One tryptophan, the only one in the whole chain, sits on the strand face that this nanobody covers, and much of the interface is arranged around it. The target is frataxin from *Hexamita inflata*; frataxins are best known for their part in building iron-sulfur clusters. The complexes discussed here, and the verdicts on them, come from structure prediction and a scoring of the modelled interface, not from experiment.

Target, frataxin: MNSHVCKCEPFTAIADKCLEEVTKYIDKKLPDAETKESHGVFAFKTDAGEFVLNRQVPEKQMWLSSPVSGPSHFDYVQNRFYEKNKKIGLSELLEKEIDQILKQ
Binder, starting nanobody: QVQLQESGGGLVQAGGSLRLSCAASGSISRIYEMGWYRQAPGKQRELVAAISSNGGTDYANSVKGRFTISRDNAANTVYLQMNSLKPEDTAVYYCNVFVETRDGEFGNYWGQGTQVTVSS

Predicted starting complex, target first:
Amino acid sequence: MNSHVCKCEPFTAIADKCLEEVTKYIDKKLPDAETKESHGVFAFKTDAGEFVLNRQVPEKQMWLSSPVSGPSHFDYVQNRFYEKNKKIGLSELLEKEIDQILKQ
Amino acid sequence: QVQLQESGGGLVQAGGSLRLSCAASGSISRIYEMGWYRQAPGKQRELVAAISSNGGTDYANSVKGRFTISRDNAANTVYLQMNSLKPEDTAVYYCNVFVETRDGEFGNYWGQGTQVTVSS
């Protein structure tokens, strides 16, 4: 008798979708920014310095190195990447900091 | 390839201090982040402190005010000064670095860990 096994999306697929969404957001918000893409990594330069977003498969996290807020480490909870100590989501942090940079 | 050399662990009485260091060497073009993580028996590995290339820092709430992360950019070395140590700080401490290698590849490297034991 065959049993049903619940298939959950692997972390790498979730993380890669996150990287794609951030890439599209940055391309739209900062169309002239210098960017670098590598397997599991997206980096972009701003007037405030360089942001680097990378997936950390062993920790099941997304890690952001921000020239504005420094390092942040996000867990995937409730269908989003969230940093519990700073009580902020990845998208919220990026939108806030990119808006700050664009304001001057 | 990148290699990490950790040192400074050991046994210390509660209230004491230790200083951990971790030197990164090898094919490094740029270091974006260096940090310290710890894992106690039966627990998941957790962040202790991280420092970015611009000097920004992040600390676990349990160590704020007692631990200080710092770096020596010329030596590609990160330090963790641990003061007012408590028995609950007992763990294996791991150095971590996130770098761009000279080939243009991004890499995340972990040290082998150093034991810190705080006796009461």

Residues are counted straight along each chain as shown, not by an antibody numbering scheme. The tryptophan is the target's Trp63. In the starting model it is covered by the binder's Tyr37, Asn96 and Trp110. To one side lie charged target residues: Glu59, paired with the binder's Arg45; Glu50, paired with Arg30; and Lys36, paired with Glu100. Val41, Ala43 and Val52 form a greasy patch under Phe98 and Phe106. On the other side, the stretch from Ser65 to His73 faces CDR1 and CDR2, with Glu83, Asn85 and Lys86 just beyond. The starting nanobody is the first reference.

Consider CDR3 first. The binder's Asn108 hydrogen-bonds to the target's Gln56, close to Trp63 and Glu59. Is predicted binding to the target diminished in the N108K variant? Yes, it is plainly diminished. Lys108 keeps the bond to Gln56, packs against Gln56 and Trp63, and forms a salt bridge with Glu59. Yet Arg45 loses its own salt bridge with Glu59, Asn96 comes off Trp63, and Phe98 comes off Val41. Probably two positive side chains are competing for one glutamate, so the new contact replaces an old one. The reference is unchanged.

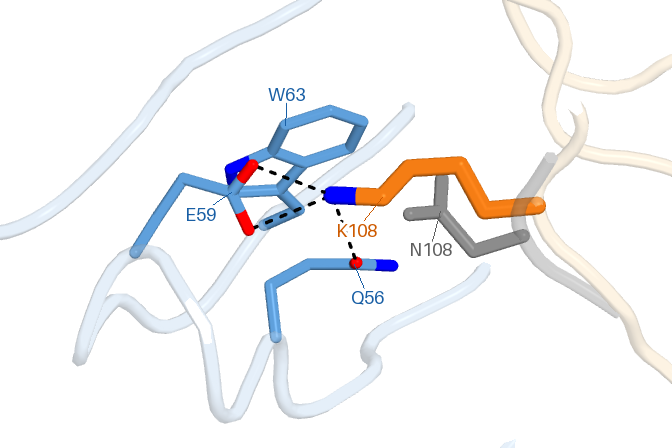
N108K, with the target's Gln56, Glu59 and Trp63. Each close-up shows one of several predicted models, with close polar atoms joined by dashes; some don't hold up in repeat predictions, and the text doesn't count them.

In CDR1, the binder's Glu33 packs against the target's Pro71 and hydrogen-bonds to His73. I'd be much obliged if you could tell me whether E33Q improves the predicted affinity of this binder for the target. No, the expected affinity holds about steady. Gln33 keeps the hydrogen bond to His73 but gives up the packing on Pro71, while Tyr37 gains contact with Glu59 and Asp58 with His73. Glutamine is nearly the same size as glutamate and still polar, so the negative charge seems to matter little here. The starting design remains the reference.

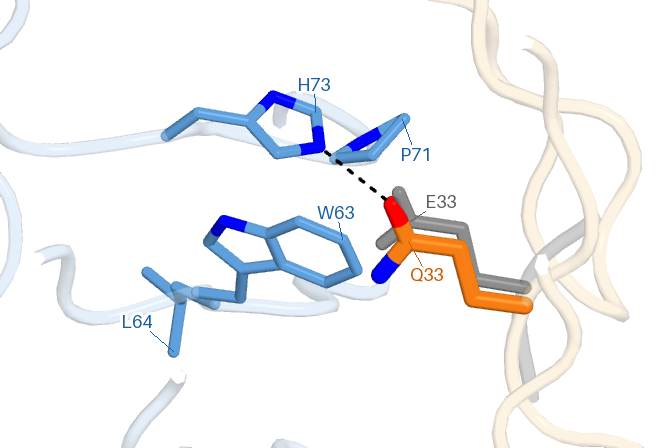
E33Q, with the target's Trp63, Leu64, Pro71 and His73.

Two CDR2 residues now change at once. The binder's Ala50 packs against Pro71, and its Asp58 sits near the target's Glu83, negative beside negative. Verdict on A50V + D58Y? Detrimental, by a large predicted margin. The model no longer places the binder reliably, so no new contacts can be read for either residue. Nor can the loss be assigned to one substitution: the mutant carries both. The reference stays put.

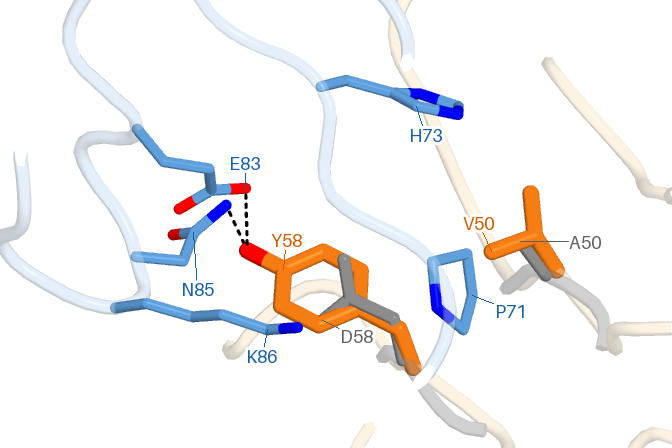
A50V + D58Y, with the target's Pro71, His73, Glu83, Asn85 and Lys86.

Further along CDR2, the binder's Gly56 has no side chain and only grazes the target's Gly70 and Pro71. Is predicted binding diminished in the G56I variant? No; it is enhanced, and clearly so. Ile56 packs against Ser69 and Gly70. The likely reason is simple: a nonpolar side chain now covers a stretch of loop that glycine left almost bare. G56I is carried forward, and the reference now has Ile56.

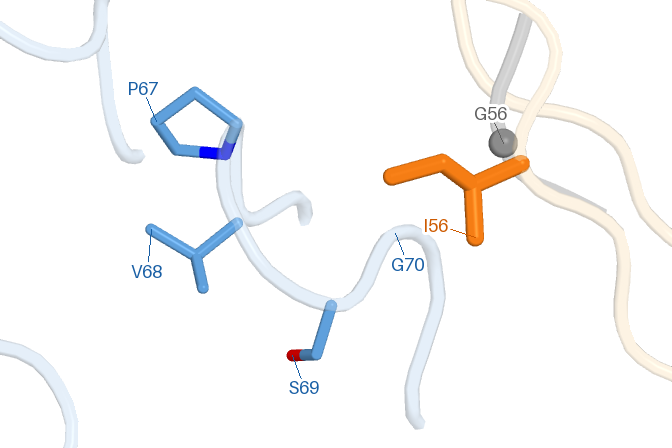
G56I, with the target's Pro67, Val68, Ser69 and Gly70.

Asp58 is still close to Glu83, and in CDR3 the binder's Phe106 packs against the target's Lys36, Val41 and Val52. I'd be much obliged if you could tell me whether D58R + F106P improves the modelled affinity. No, it drops a long way. The pose is again unreliable, so the fate of Arg58 beside Glu83 cannot be seen. Proline lacks the aromatic ring that covered the valines, which may contribute, but the pair is not separated here. The reference with Ile56 stands.

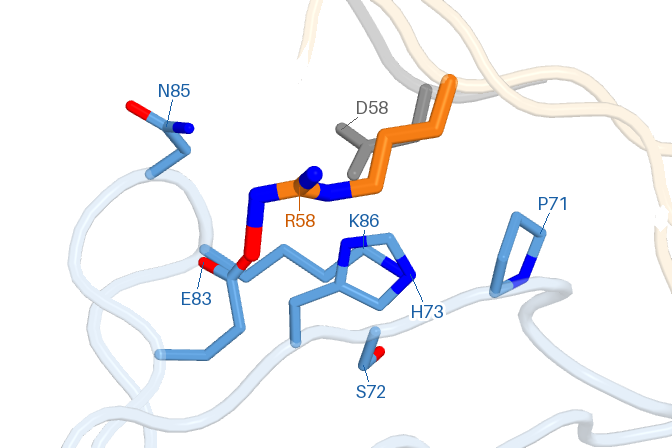
D58R, from the D58R + F106P mutant, with the target's Pro71, Ser72, His73, Glu83, Asn85 and Lys86.

The binder's Tyr32, in CDR1, packs against the target's Glu50 and Val52, hydrogen-bonds to Glu50, and bonds to Ser65 through its backbone. Ile51, in CDR2, only just reaches Pro71. Verdict on Y32K + I51F? Detrimental, and heavily so in the prediction. No dependable pose remains to examine. Lysine could in principle pair with Glu50, but it cannot replace an aromatic ring against Val52, and that may be part of the loss. The share owed to I51F is unknown. Nothing is carried forward.

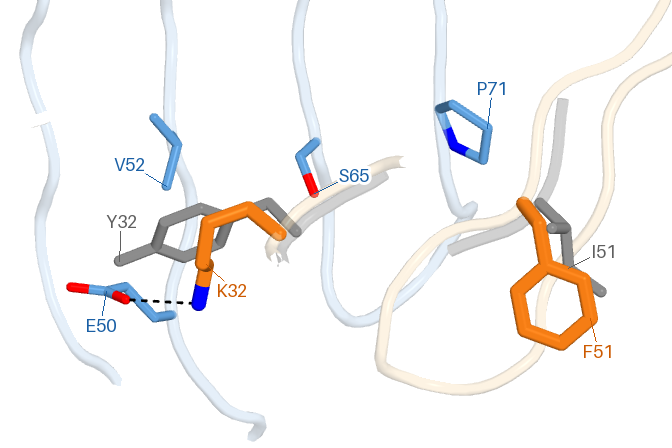
Y32K + I51F, with the target's Glu50, Val52, Ser65 and Pro71.

The binder's Ser53, also in CDR2, makes no lasting contact with the target. Is predicted binding diminished in the S53K variant? No, it is undiminished, and about level with the reference. Lys53 finds no lasting partner either, so the added charge and length probably stay in solvent. The reference does not change.

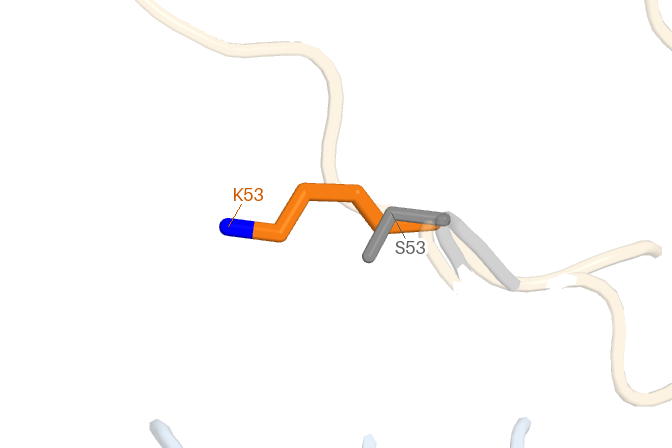
S53K, with no target residue close enough to be drawn.

Return to Glu33, which packs against Pro71 and bonds to His73, and to Asn108, which in the present reference just grazes Gln56 and Trp63. I'd be much obliged if you could tell me whether E33K + N108T improves the expected affinity. No, affinity plainly drops. On paper the mutant looks busy: Lys33 keeps Pro71 and His73 and adds Trp63, while Thr108 hydrogen-bonds to Gln56 and packs against Gln56 and Trp63. The one listed loss is a hydrogen bond from Asn54's side chain to the backbone of Pro67. These contacts do not explain the drop, and neither substitution can be singled out. The reference holds.

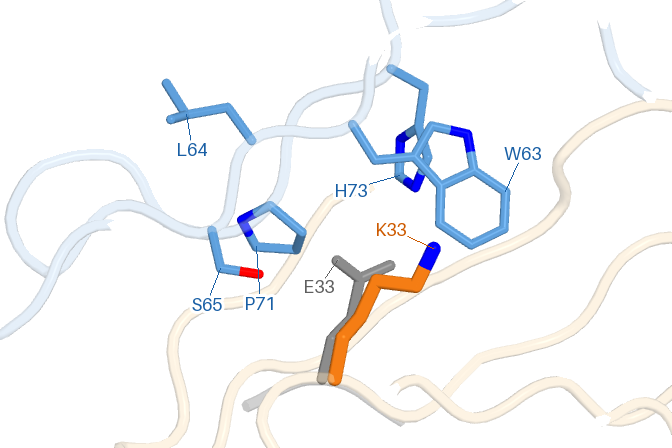
E33K, from the E33K + N108T mutant, with the target's Trp63, Leu64, Ser65, Pro71 and His73.

Asp58 beside Glu83 can also be changed alone. Verdict on D58Y? Detrimental, plainly, in the prediction. Tyr58 hydrogen-bonds to Glu83 and Asn85 and packs against Asn85 and Lys86. The like charges are gone and new bonds have formed, yet the mutant ranks lower; the contacts do not say why. Asp58 stays in the reference.

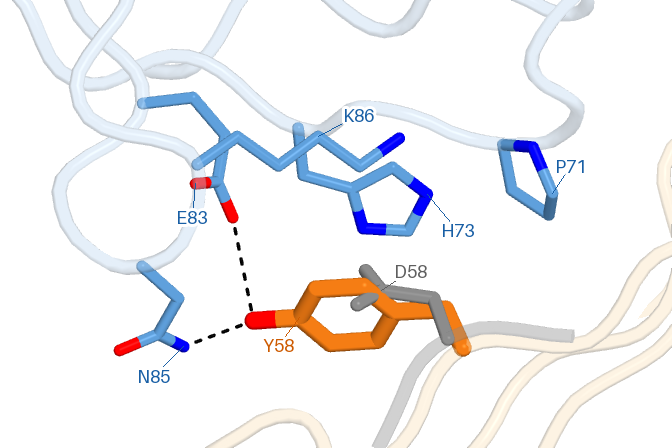
D58Y, with the target's Pro71, His73, Glu83, Asn85 and Lys86.

Next come two CDR2 positions together: Ser52, which packs against Pro71, and Asp58, still near Glu83. Is predicted binding diminished in the S52M + D58L variant? No; it is clearly enhanced. Met52 spreads over Ser65, Ser66, Gly70 and Pro71, and Leu58 over Pro71, Ser72, His73 and Lys86. Glu33 also gains a hydrogen bond to Ser65, and Asn61's backbone one to Asn85. Leu47 leaves His73, and Phe106 leaves Val52. The gain probably reflects wider nonpolar cover and the removal of a like-charge clash, though the two substitutions arrive together. Both enter the reference.

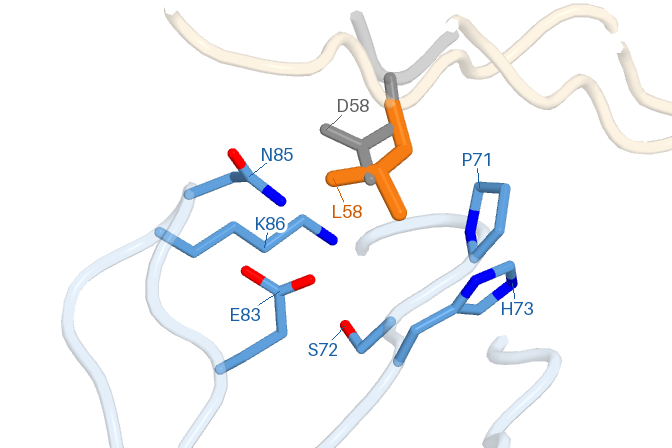
D58L, from the S52M + D58L mutant, with the target's Pro71, Ser72, His73, Glu83, Asn85 and Lys86.

The binder's Arg30, in CDR1, forms a salt bridge with Glu50, and Ile56 packs against Ser69 and Gly70. I'd be much obliged if you could tell me whether R30A + I56H improves the predicted affinity. No, affinity is about steady. Ala30 touches nothing lasting, so the salt bridge is gone, while His56 keeps both of isoleucine's contacts. Perhaps the salt bridge is worth little, exposed as such pairs often are, but an offsetting effect of His56 cannot be excluded. The reference retains Arg30 and Ile56.

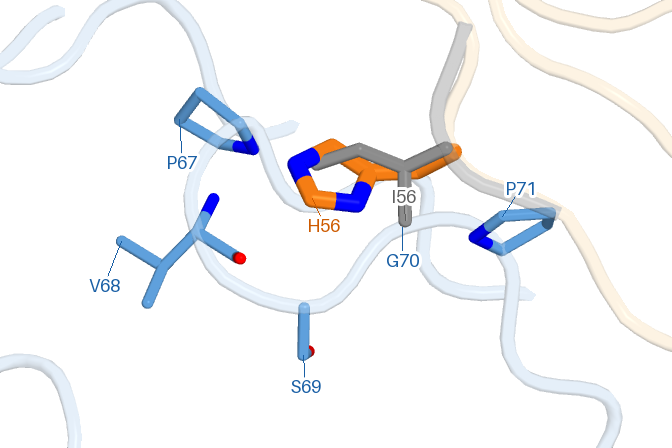
I56H, from the R30A + I56H mutant, with the target's Pro67, Val68, Ser69, Gly70 and Pro71.

In CDR3, the binder's Phe98 packs against the target's Val52 and Asn54. Verdict on F98S? Beneficial, by a plain predicted margin. Ser98 itself does little more than brush Trp63. Around it, Tyr32 reaches Ser65, Arg45 packs against Glu59, and Phe106 regains Val52, while Phe106 leaves Ser38 and Asn108 loses its bond to Gln56. One possible reading is that the smaller residue lets its neighbors settle better, but the contacts do not prove it. Ser98 joins the reference.

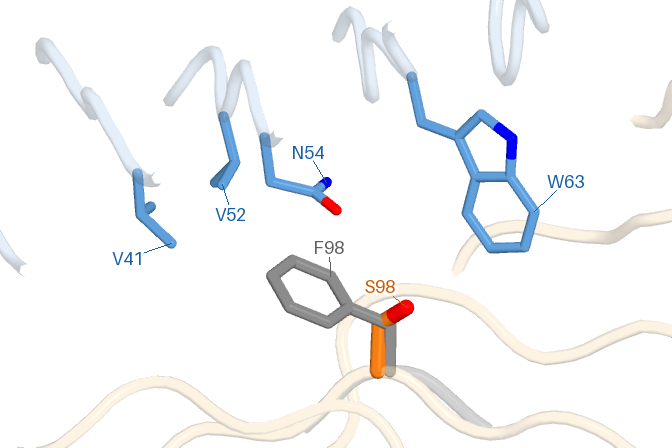
F98S, with the target's Val41, Val52, Asn54 and Trp63.

Leu58 now packs against Pro71, Ser72, His73 and Lys86. Is predicted binding diminished in the L58Y variant? Yes, strongly diminished. Tyr58 keeps Pro71 and Lys86 and hydrogen-bonds to Glu83 and Asn85, but it loses Ser72 and His73. Elsewhere Arg45's packing on Glu59 and Asn61's backbone bond to Asn85 disappear, though Leu47 regains His73. The added polar bonds apparently do not repay the lost nonpolar fit. Leu58 stays.

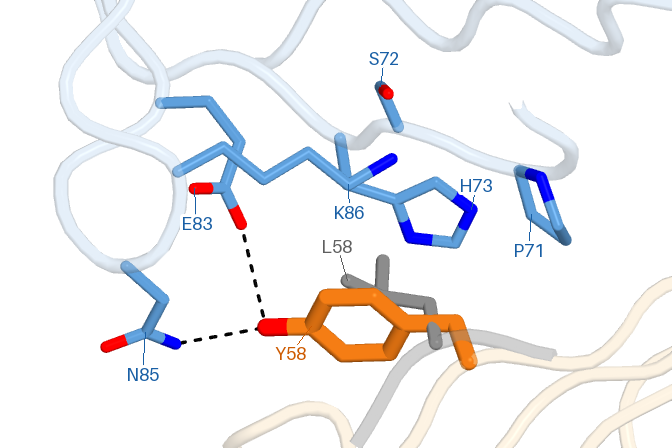
L58Y, with the target's Pro71, Ser72, His73, Glu83, Asn85 and Lys86.

What of a smaller nonpolar residue in place of Leu58, with its four neighbors? I'd be much obliged if you could tell me whether L58V improves the modelled affinity. No, it drops by a large margin. Val58 reaches only Pro71. Glu33 loses its bond to His73, Arg45 its packing on Glu59, and Asn61 its backbone bond to Asn85; new hydrogen bonds from Asn54 to the backbone of Pro67 and from Asn108 to Gln56 do not make up for this. Valine is likely too short to cover the same surface. The reference is unchanged.

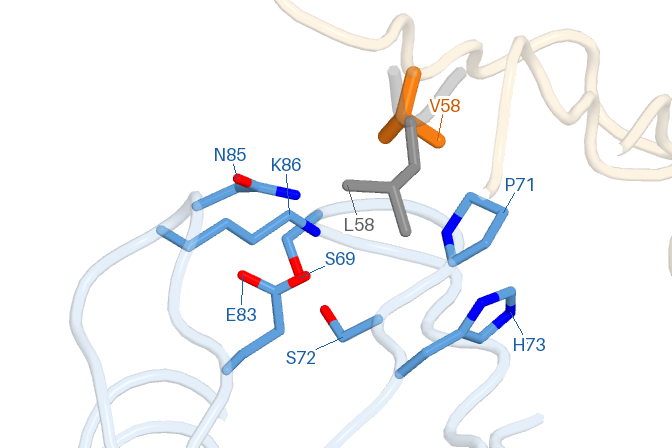
L58V, with the target's Ser69, Pro71, Ser72, His73, Glu83, Asn85 and Lys86.

Now take the side chain away altogether, and with it the packing on Pro71, Ser72, His73 and Lys86. Verdict on L58G? Detrimental, plainly, in the prediction, though less severely than valine. Gly58 merely grazes Pro71, and Asn61 packs against Asn85. Losing the nonpolar cover fits the decline, but why glycine should cost less than valine is not visible in the contacts. Leu58 remains in the reference.

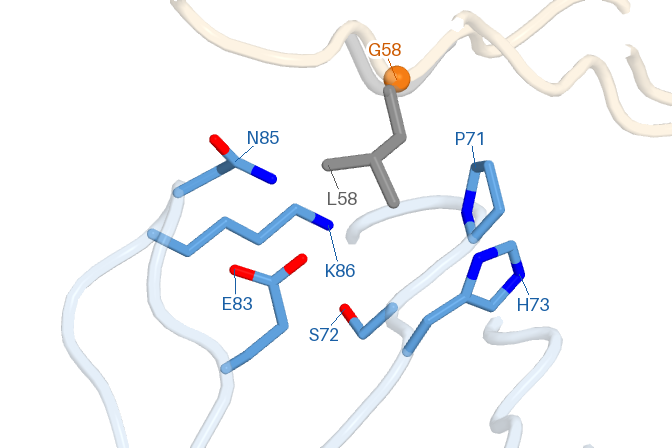
L58G, with the target's Pro71, Ser72, His73, Glu83, Asn85 and Lys86.

Finally, Met52 packs against Ser65, Ser66, Gly70 and Pro71. Is predicted binding diminished in the M52S variant? No, it is undiminished, about level with the reference. Ser52 only skims Gly70 and Pro71, Glu33 loses its bond to Ser65, and Glu100 comes near Glu50, like charge to like. Methionine's broad contact therefore seems to add little once Leu58 is present. The reference keeps Met52.

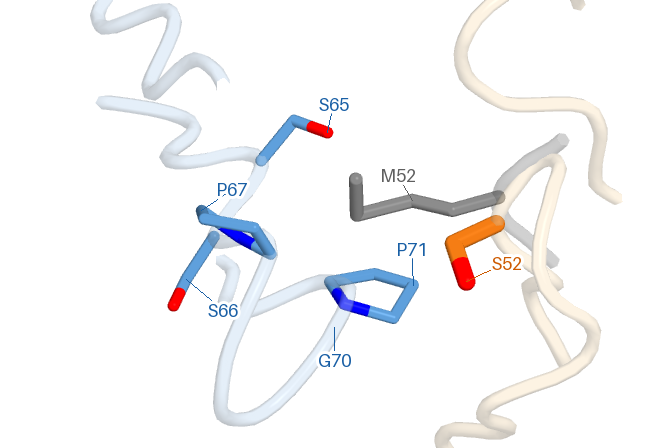
M52S, with the target's Ser65, Ser66, Pro67, Gly70 and Pro71.

The last reference is thus the best design overall. It carries S52M, G56I, D58L and F98S, and is predicted to be far better than the starting nanobody, with a confidently modelled interface.

Final nanobody: QVQLQESGGGLVQAGGSLRLSCAASGSISRIYEMGWYRQAPGKQRELVAAIMSNGITLYANSVKGRFTISRDNAANTVYLQMNSLKPEDTAVYYCNVSVETRDGEFGNYWGQGTQVTVSS

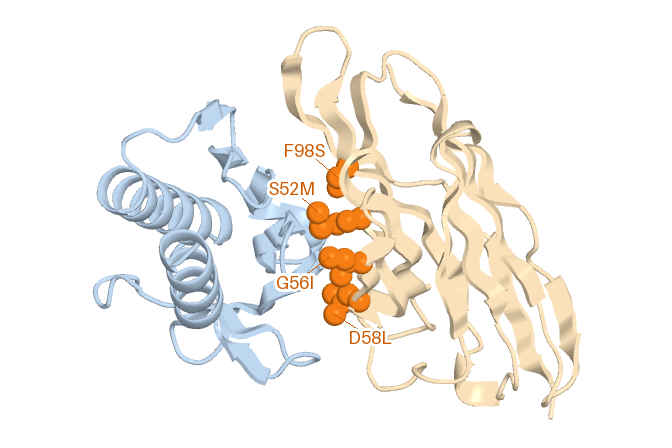
The whole final complex, target pale blue and binder pale orange, with the side chains that differ from the start as orange spheres.

What, then, does this target want from a binder? The predictions favor nonpolar cover over the loop from Ser69 to His73. Position 58 is the most exacting: leucine suits it, while tyrosine, valine and glycine all fall short, and tyrosine also ranks below the original aspartate. New hydrogen bonds there are no guarantee of a gain. Position 56 favors isoleucine over glycine; histidine looks tolerable, though it was tried only alongside R30A. Position 52 accepts methionine or serine about equally when Leu58 is present.

In CDR3, serine is favored over phenylalanine at position 98. Phe106 covers the valine patch and is best kept, as is Tyr32 in CDR1, though both were changed only in pairs that failed badly. Around Trp63, Tyr37, Asn96 and Trp110 supply the cover, and Arg45 answers Glu59; a second positive charge at 108 is best avoided. Position 33 wants a polar side chain able to reach His73, and glutamine serves about as well as glutamate; lysine is doubtful, having been tried only with N108T. Position 53 appears indifferent. Above all, a new contact is worth only what it adds after the contacts it displaces are counted.